Mutations in an antibody Fv designed against a DUF596 domain-containing protein

Target, a DUF596 domain-containing protein from Neisseriaceae (residues unprefixed): MRKLNNHDVHKRYQDRLEEDVEFTINYELPLSCLWSTIKDFSSDFEEKTEAFFILFKELLRRGHLKLQRDGQIIGHTPEEWEQIFREVWPEYEIEPNPLPGYAPFDIGMWLTVEAPAYAVWIDPEDGSEYWAG

Starting Fv (heavy chain H: and light chain L:, each numbered sequentially): VH: EVQLVQSGAEVKKPGASVKVSCKASGYTFTGYLTHWVRQAPGQGLEWIGYIDRKSGDTTYRRKFQGRVTMTADTSTSTVYMELSSLRSEDTAVYYCARQDVTTIFLKLAYWGQGTLVTVSS VL: DVQVTQSPSSLSASVGDRVTITCRSSQSSDDDNVSIVISWYLHKPGKAPQLLIYENTNRESGVPDRFSGSGSGTDFTLTISSLQPEDFATYYCQQRESLKYTFGQGTKVEIK

This is the structural model for those sequences.
């Protein structure tokens, strides 16, 4: 639903943004765990999606996070990366009609196996890379 | 294959508005951004702005801010660019171009055929 | 506010010549977090622009090997290693800055 007031979500998420930035940097998490970090922000998928991209862009903007595909770090701007991810972003957080006996496919799984690119963490002191996958 | 088909040529008087359409047909990559670019006679290419047809978000070059409005009709895969308060210097061929983001390399690979807009008194 | 300046504005060349066109961005490249992204286009009257090179050095599908892009910092180059009859056209560089574009003024390549 594109009627979400992004200004309102941005304002509300700001209270915890710095804490979430520090948490994700300290544990050098894969992108699926960035989702896990913010998913208690709201029960609404679209609000969580906005919170995810606020955190995502801030980590990229600060230079702590870079993204790679097929072993190559790619230097898009945070806004360019956001657009790339939004172009293919799932319409649902959790698969609505899973096969009987199977766990539903969810956005955490999507970020693990179907994302356009994957996390590389940069140590600010020596520039060393941790490829979180 | 992707084709971008634009509306036909327009002749307008100064002070009027023009609305150019750009329709995607054929197999569609999932790119949501449509850019608009123009070329006045004897001049180079000039970027106008873009619309994200999914969200409706727009970004316009500052020169055009306040005179350009881009809209999208997702049901018909068509985007529109409206330029108001036309002047003779707005005479140009107007192109739509589609950003392909299905790869991780951003590029304007798909272009419409162009729409000539003539502004004359 | 970014400006992109091409050189030369025009040139005359013969089939088989090596042609070099340059593009300079007004954006500072001294910032560790800023990378200048250039694309190159061929444009003929009555036709849509044709993408040749994207993201500085990547050749678009179907573009012949004689076209190559290079450069670093604020200075970028399109090279045509051996000019062909179909290459007489106007060439534009284009800078991308976070989904926004700025075109250079163009370089017209004419037959000698």
């Amino acid at each position: 639903m594109r009627k979400l007031n992004n200004h309102d979500v941005h304002k509300r998420y700001q209270d915890r943004l710095e804490e979430d930035v520090e948490f994700t940097i300290n544990y050098e998490l894969p992108l699926s765990c960035l989702w896990s970090t913010i998913k208690d922000f709201s029960s609404d998928f679209e609000e969580k999606t906005e919170a995810f991209f606020i955190l995502f862009k801030e980590l990229l903007r600060r230079g702590h996070l870079k993204l790679q595909r097929d072993g190559q770090i790619i230097g898009h701007t945070p806004e360019e990366w956001e657009q790339i991810f939004r172009e293919v972003w799932p319409e649902y957080e959790i698969e609505p009609n899973p096969l009987p006996g199977y766990a539903p496919f969810d956005i955490g799984m999507w970020l693990t196996v179907e994302a356009p690119a994957y996390a590389v963490w940069i140590d600010p002191e020596d520039g060393s890379e941790y490829w979180a996958g | 294959e992707v084709q971008l088909v634009q509306s036909g040529a327009e002749v307008k008087k100064p002070g009027a508005s023009v609305k150019v359409s750009c329709k995607a047909s054929g197999y569609t990559f999932t790119g949501y951004l449509t850019h608009w670019v123009r070329q006045a006679p004897g001049q180079g290419l000039e970027w106008i702005g873009y619309i994200d047809r999914k969200s409706g978000d727009t970004t316009y070059r500052r020169k055009f801010q306040g005179r350009v409005t881009m809209t999208a009709d997702t049901s018909t895969s068509t985007v529109y660019m409206e330029l108001s308060s036309l002047r003779s210097e707005d005479t140009a061929v107007y192109y739509c171009a589609r950003q392909d983001v299905t790869t991780i390399f951003l590029k304007l690979a798909y272009w419409g055929q162009g729409t000539l807009v003539t502004v004359s008194s | 506010d970014v400006q992109v300046t091409q050189s030369p504005s025009s040139l005359s060349a013969s089939v088989g010549d090596r042609v070099t066109i340059t593009c300079r961005s007004s954006q500072s490249s001294d910032d560790d977090n800023v990378s200048i992204v250039i694309s190159w286009y061929l444009h003929k009257p009555g036709k849509a622009p044709q993408l040749l090179i994207y993201e500085n050095t990547n050749r678009e599908s179907g573009v012949p090997d004689r076209f190559s892009g290079s450069g670093s910092g604020t200075d970028f180059t399109l090279t045509i290693s051996s000019l062909q009859p179909e290459d007489f056209a106007t060439y534009y560089c284009q800078q991308r800055e976070s989904l926004k574009y700025t075109f250079g003024q163009g370089t017209k390549v004419e037959i000698k």

All structures and binding outcomes described here were predicted computationally, and none was measured.

Trial 1. Predicted binding strength for the L:N33D variant was far lower than for the starting design, which was retained. The asparagine, in CDR-L1, had made no consistent contact with the target, and the aspartate variant could not be placed with confidence. The contacts therefore did not explain the loss.

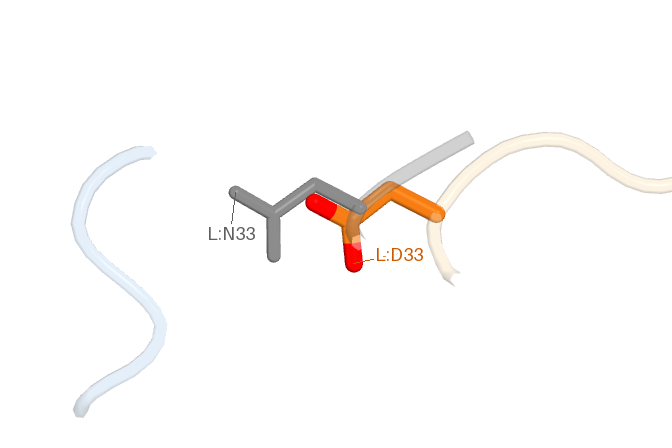
Close-up of L:N33D, with the old side chain gray and the new one orange; target residues, blue in close-ups, were too distant to be drawn here. Here and below, any dashes link polar atoms that lie close in one sampled model; the text counts only contacts that most of the models share.

Trial 2. The modelled affinity conferred by H:Q99Y far exceeded that of the starting design, and the mutation was carried forward. The CDR-H3 glutamine had no persistent partner, and the tyrosine only grazed target E87. Elsewhere, H:L33 gained a backbone hydrogen bond to E87 and H:V101 settled against V88, although H:D52 approached the like-charged E87 and L:R96 lost its packing against E80. The ring may have helped by organising the neighbouring loops.

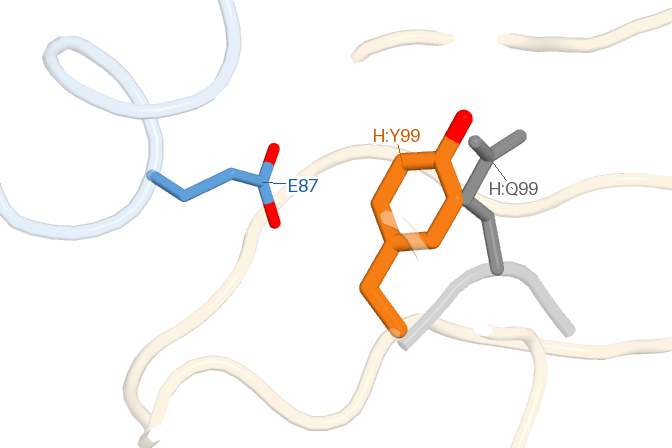
H:Q99Y with target E87.

Trial 3. H:G31H with H:V101F left the predicted hold on the target far looser than in the best design so far, and both were discarded. H:G31 in CDR-H1 had brushed E87, while H:V101 in CDR-H3 had rested against E87 and V88. The variant gave no reliable binding geometry. Phenylalanine may have been too bulky for the valine's site, but its effect could not be separated from that of the histidine.

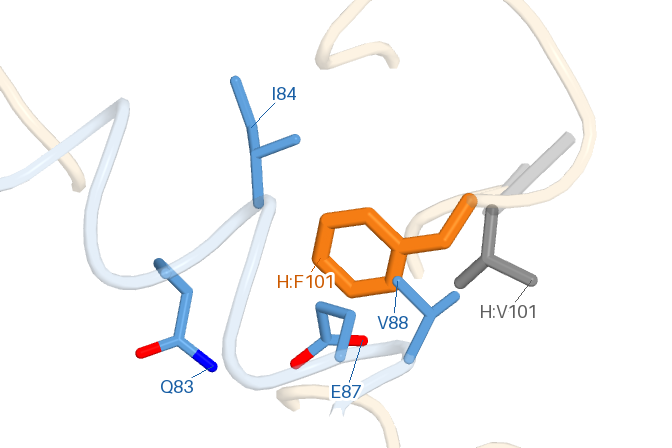
H:V101F laid onto the earlier design's pose, with target Q83, I84, E87 and V88.

Trial 4. Computed affinity following H:G31E and H:L33Y turned out far lower, and neither was kept. H:L33 in CDR-H1 had packed against Q83 and made a backbone hydrogen bond to E87; the tyrosine lay against both residues but lost that bond. H:D52 also lost its hydrogen bond to Q83, while H:Y99 gained one. H:E31, like the glycine, only skimmed E87. Repulsion between these glutamates or the missing backbone bond may have contributed.

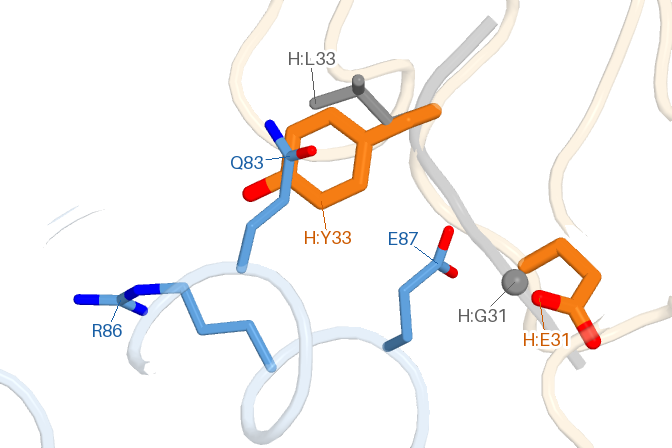
H:L33Y and H:G31E with target Q83, R86 and E87.

Trial 5. When H:Y32R, L:N33D and L:S35R were introduced, the predicted result was improved binding, and all three were carried forward. H:R32 in CDR-H1 preserved the tyrosine's packing and backbone hydrogen bond with E87 and also lay against R86, despite their shared positive charge. H:Y99 now packed against E87, while H:D52 lost both its proximity to that acid and its hydrogen bond to Q83. Neither CDR-L1 position engaged the target consistently before or after. No single mutation could be credited, but L:N33D, damaging alone in trial 1, was tolerated in this setting.

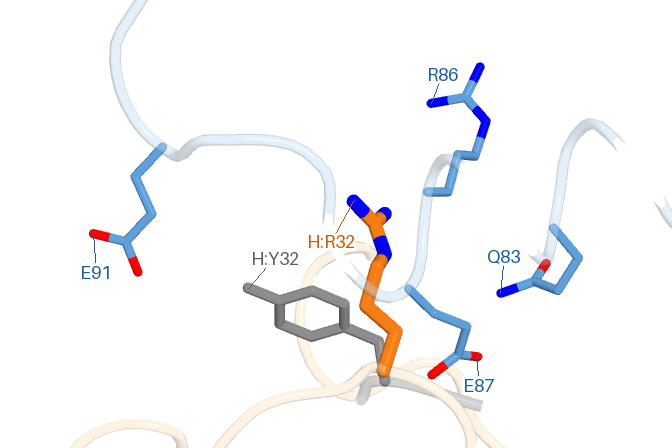
H:Y32R with target Q83, R86, E87 and E91.

Trial 6. Predicted binding strength for the variant with L:E97D and L:S98N was higher than for the best design so far, and both were adopted. In CDR-L3, L:S98 had by this stage only brushed E79 and E80. The asparagine packed against T77, hydrogen-bonded to it and made a backbone hydrogen bond to E80. Its longer, neutral polar side chain plausibly suited the threonine. Neither acid at L:97 had a steady contact, although an indirect contribution remained possible.

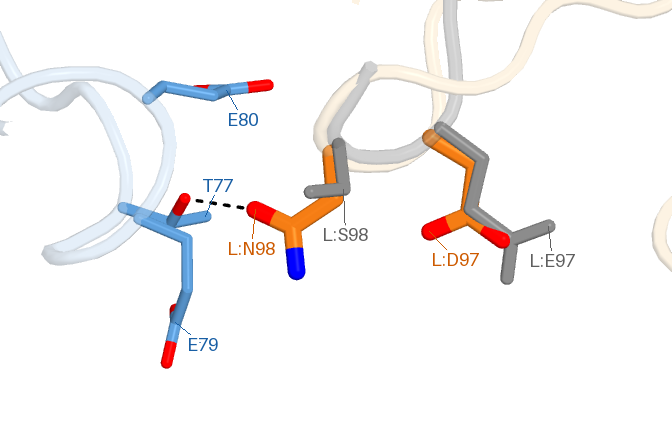
L:S98N and L:E97D with target T77, E79 and E80.

Trial 7. The modelled affinity conferred by H:R32Y and H:I104G fell far short of that of the best design so far, and the pair was dropped. H:I104 in CDR-H3 had nestled among R69, I74, W81, I84 and P116; glycine retained only the backbone hydrogen bond to target H76. The restored tyrosine still contacted R86 and kept the backbone bond to E87. Elsewhere, H:K54 moved its salt bridge from E91 to E46, and L:R96 lost a hydrogen bond to H76. Emptying a largely hydrophobic pocket was the likeliest cause, though it was not tested alone.

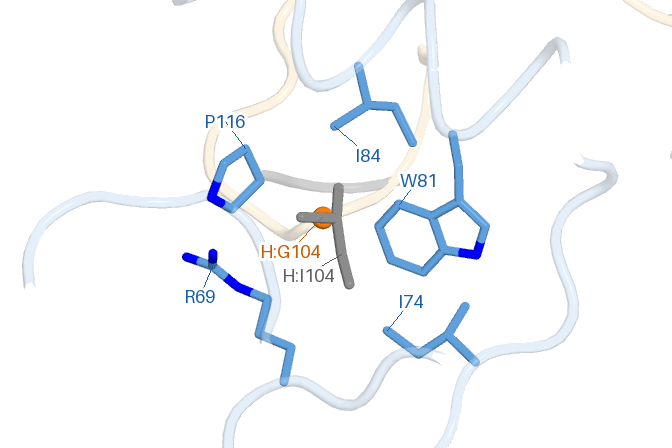
H:I104G with target R69, I74, W81, I84 and P116.

Trial 8. H:S55D left the predicted hold on the target about as it was, and was not carried forward. The CDR-H2 serine had no regular partner, and the aspartate made only marginal contact with K3. Although the charges were complementary, no salt bridge appeared, which suggested a peripheral position.

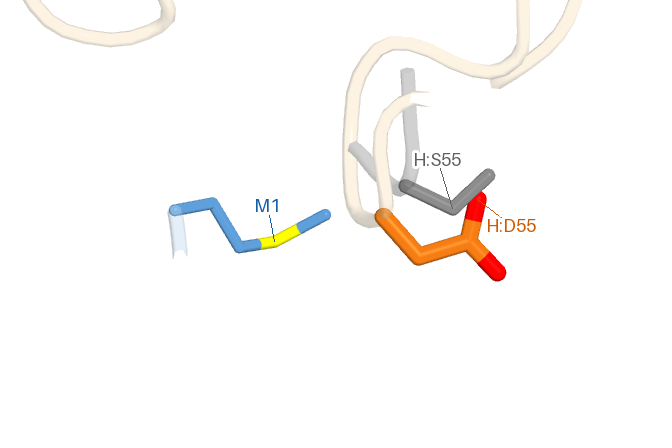
H:S55D with target M1.

Trial 9. Computed affinity following H:G31R and L:E55Q turned out lower, and both were rejected. The arginine only grazed E87, as the glycine had, and formed no salt bridge. In CDR-L2, glutamate and glutamine alike made glancing contact with target H76. These nearly unchanged contacts did not account for the decline.

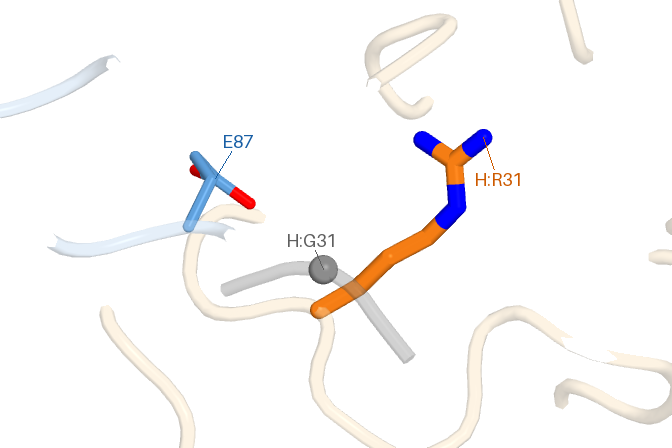
H:G31R with target E87.

Trial 10. When H:D52Q and H:I104M were introduced, the prediction was a large impairment of binding, and neither was retained. Methionine kept contact with R69, I74 and W81 and the backbone bond to H76, but lost I84 and P116. In CDR-H2, H:52 exchanged a faint contact with Q83 for one with R86. Packing of H:R32 against R86 and of H:V101 against E87 also disappeared. The flexible, unbranched methionine may have filled the pocket less well than isoleucine, although the glutamine could have shared responsibility.

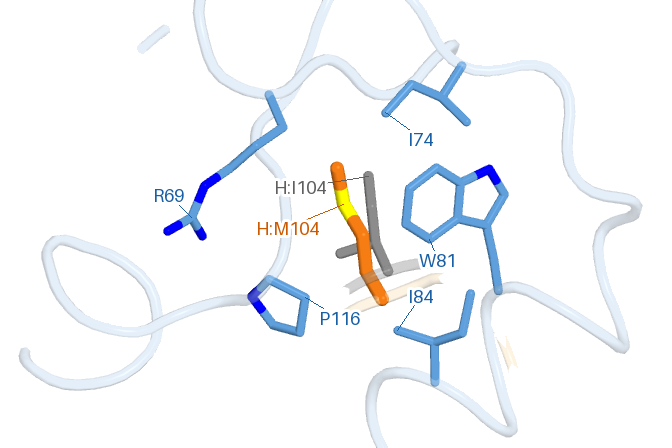
H:I104M with target R69, I74, W81, I84 and P116.

Trial 11. Predicted binding strength for the variant with L:E55N and L:N98H was lower than for the best design so far, which stood. Histidine lay against T77 and E79 and preserved the backbone bond to E80, but lacked the asparagine's hydrogen bond to T77. L:55 lost its slight contact with H76, L:L99 its packing against E80, and H:K54 its salt bridge with E91. The ring may have been less suited than the amide to bonding with T77, but the mutations were not separated.

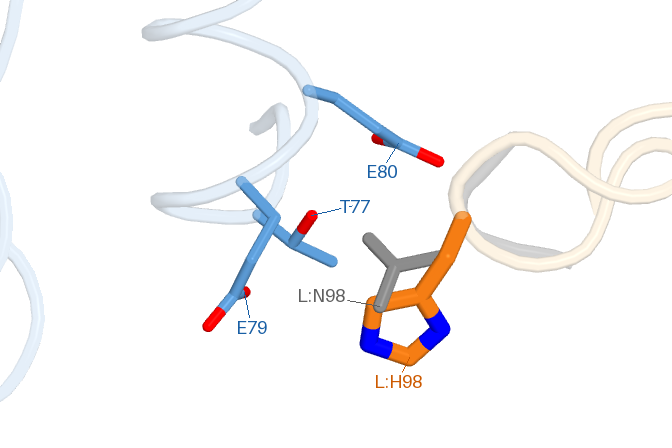
L:N98H with target T77, E79 and E80.

Trial 12. The modelled affinity conferred by H:R32N and H:D57Q trailed that of the best design so far, and both were discarded. Asparagine kept the backbone bond to E87 and hydrogen-bonded to the R86 backbone, but lost the arginine's packing against both. In CDR-H2, H:57 gave up a marginal contact with K3. H:Y99 and H:V101 no longer packed against E87, and the E91 salt bridge was lost. A short side chain at H:32 may have supported this patch less well.

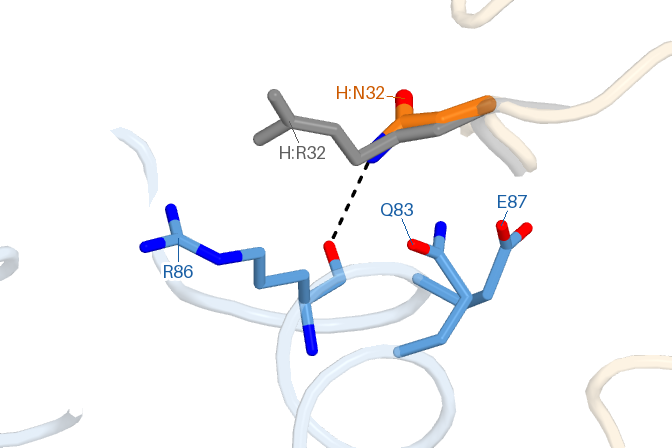
H:R32N with target Q83, R86 and E87.

Trial 13. H:G31K with H:K54R left the predicted hold on the target looser, and the pair was not kept. H:K54 in CDR-H2 had formed a salt bridge with E91, which the arginine scarcely reached, while H:K31 only brushed E87, as glycine had. Conserving the charge at H:54 thus did not conserve the bridge, whose loss may have explained the decline.

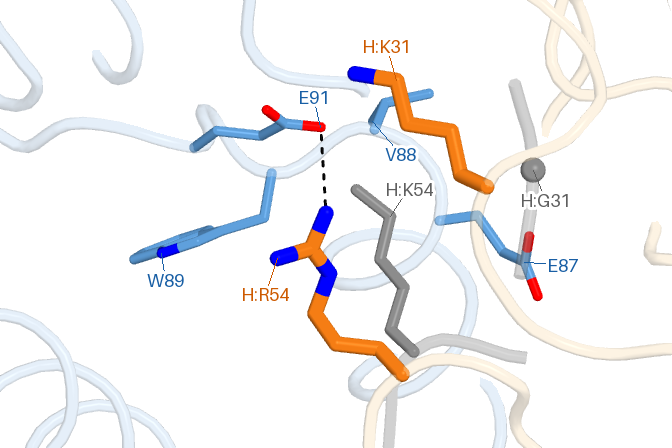
H:K54R and H:G31K with target E87, V88, W89 and E91.

Trial 14. Computed affinity following H:R32Y and H:R53P turned out far lower, and both were rejected. H:R32 had contacted R86 and E87, whereas H:R53 in CDR-H2 had no stable partner; the variant yielded no trustworthy complex. Because earlier designs had accommodated tyrosine at H:32, distortion of CDR-H2 by proline seemed the more probable cause.

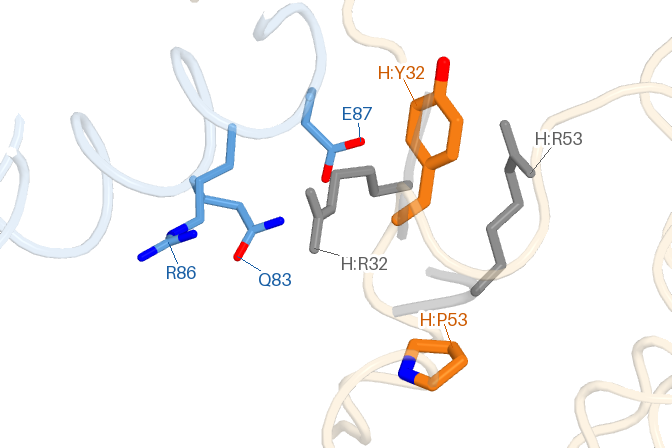
H:R32Y and H:R53P with target Q83, R86 and E87.

The best design overall was that of trial 6, carrying H:Y32R, H:Q99Y, L:N33D, L:S35R, L:E97D and L:S98N. Its interface was modelled with confidence, and its predicted binding was far stronger than that of the starting design.

Final Fv: VH: EVQLVQSGAEVKKPGASVKVSCKASGYTFTGRLTHWVRQAPGQGLEWIGYIDRKSGDTTYRRKFQGRVTMTADTSTSTVYMELSSLRSEDTAVYYCARYDVTTIFLKLAYWGQGTLVTVSS VL: DVQVTQSPSSLSASVGDRVTITCRSSQSSDDDDVRIVISWYLHKPGKAPQLLIYENTNRESGVPDRFSGSGSGTDFTLTISSLQPEDFATYYCQQRDNLKYTFGQGTKVEIK

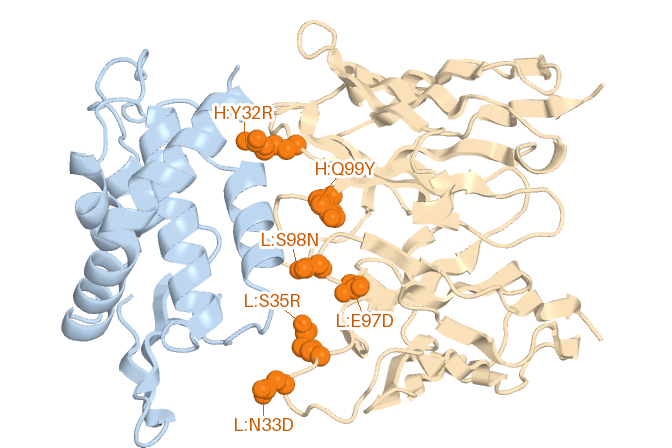
The whole final complex, with the target pale blue, the binder pale orange and side chains that differ from the start as orange spheres.

Overall, the predictions favoured a binder that covered the target's helical surface from E80 to V88 and the adjoining loops. They favoured a branched hydrophobic residue, isoleucine, at H:104 in the pocket of R69, I74, W81, I84 and P116, with leucines H:L33, H:L106 and L:L99 along E80, Q83 and I84. Around R86 to V88, they favoured tyrosine at H:99, the only gain isolated by a single mutation, together with a compact valine at H:101, a long side chain at H:32, and backbone hydrogen bonds from H:32 and H:33 to E87. The polar anchors were lysine at H:54 for E91, arginine at L:96 for H76 and E80, and asparagine at L:98 for T77.

The predictions disfavoured glycine or methionine at H:104, aromatic residues at H:33 or H:101, asparagine at H:32, proline at H:53, arginine at H:54, histidine at L:98 and every tested replacement of H:G31. Each of these was accompanied by a second mutation, so their individual costs remained inferences.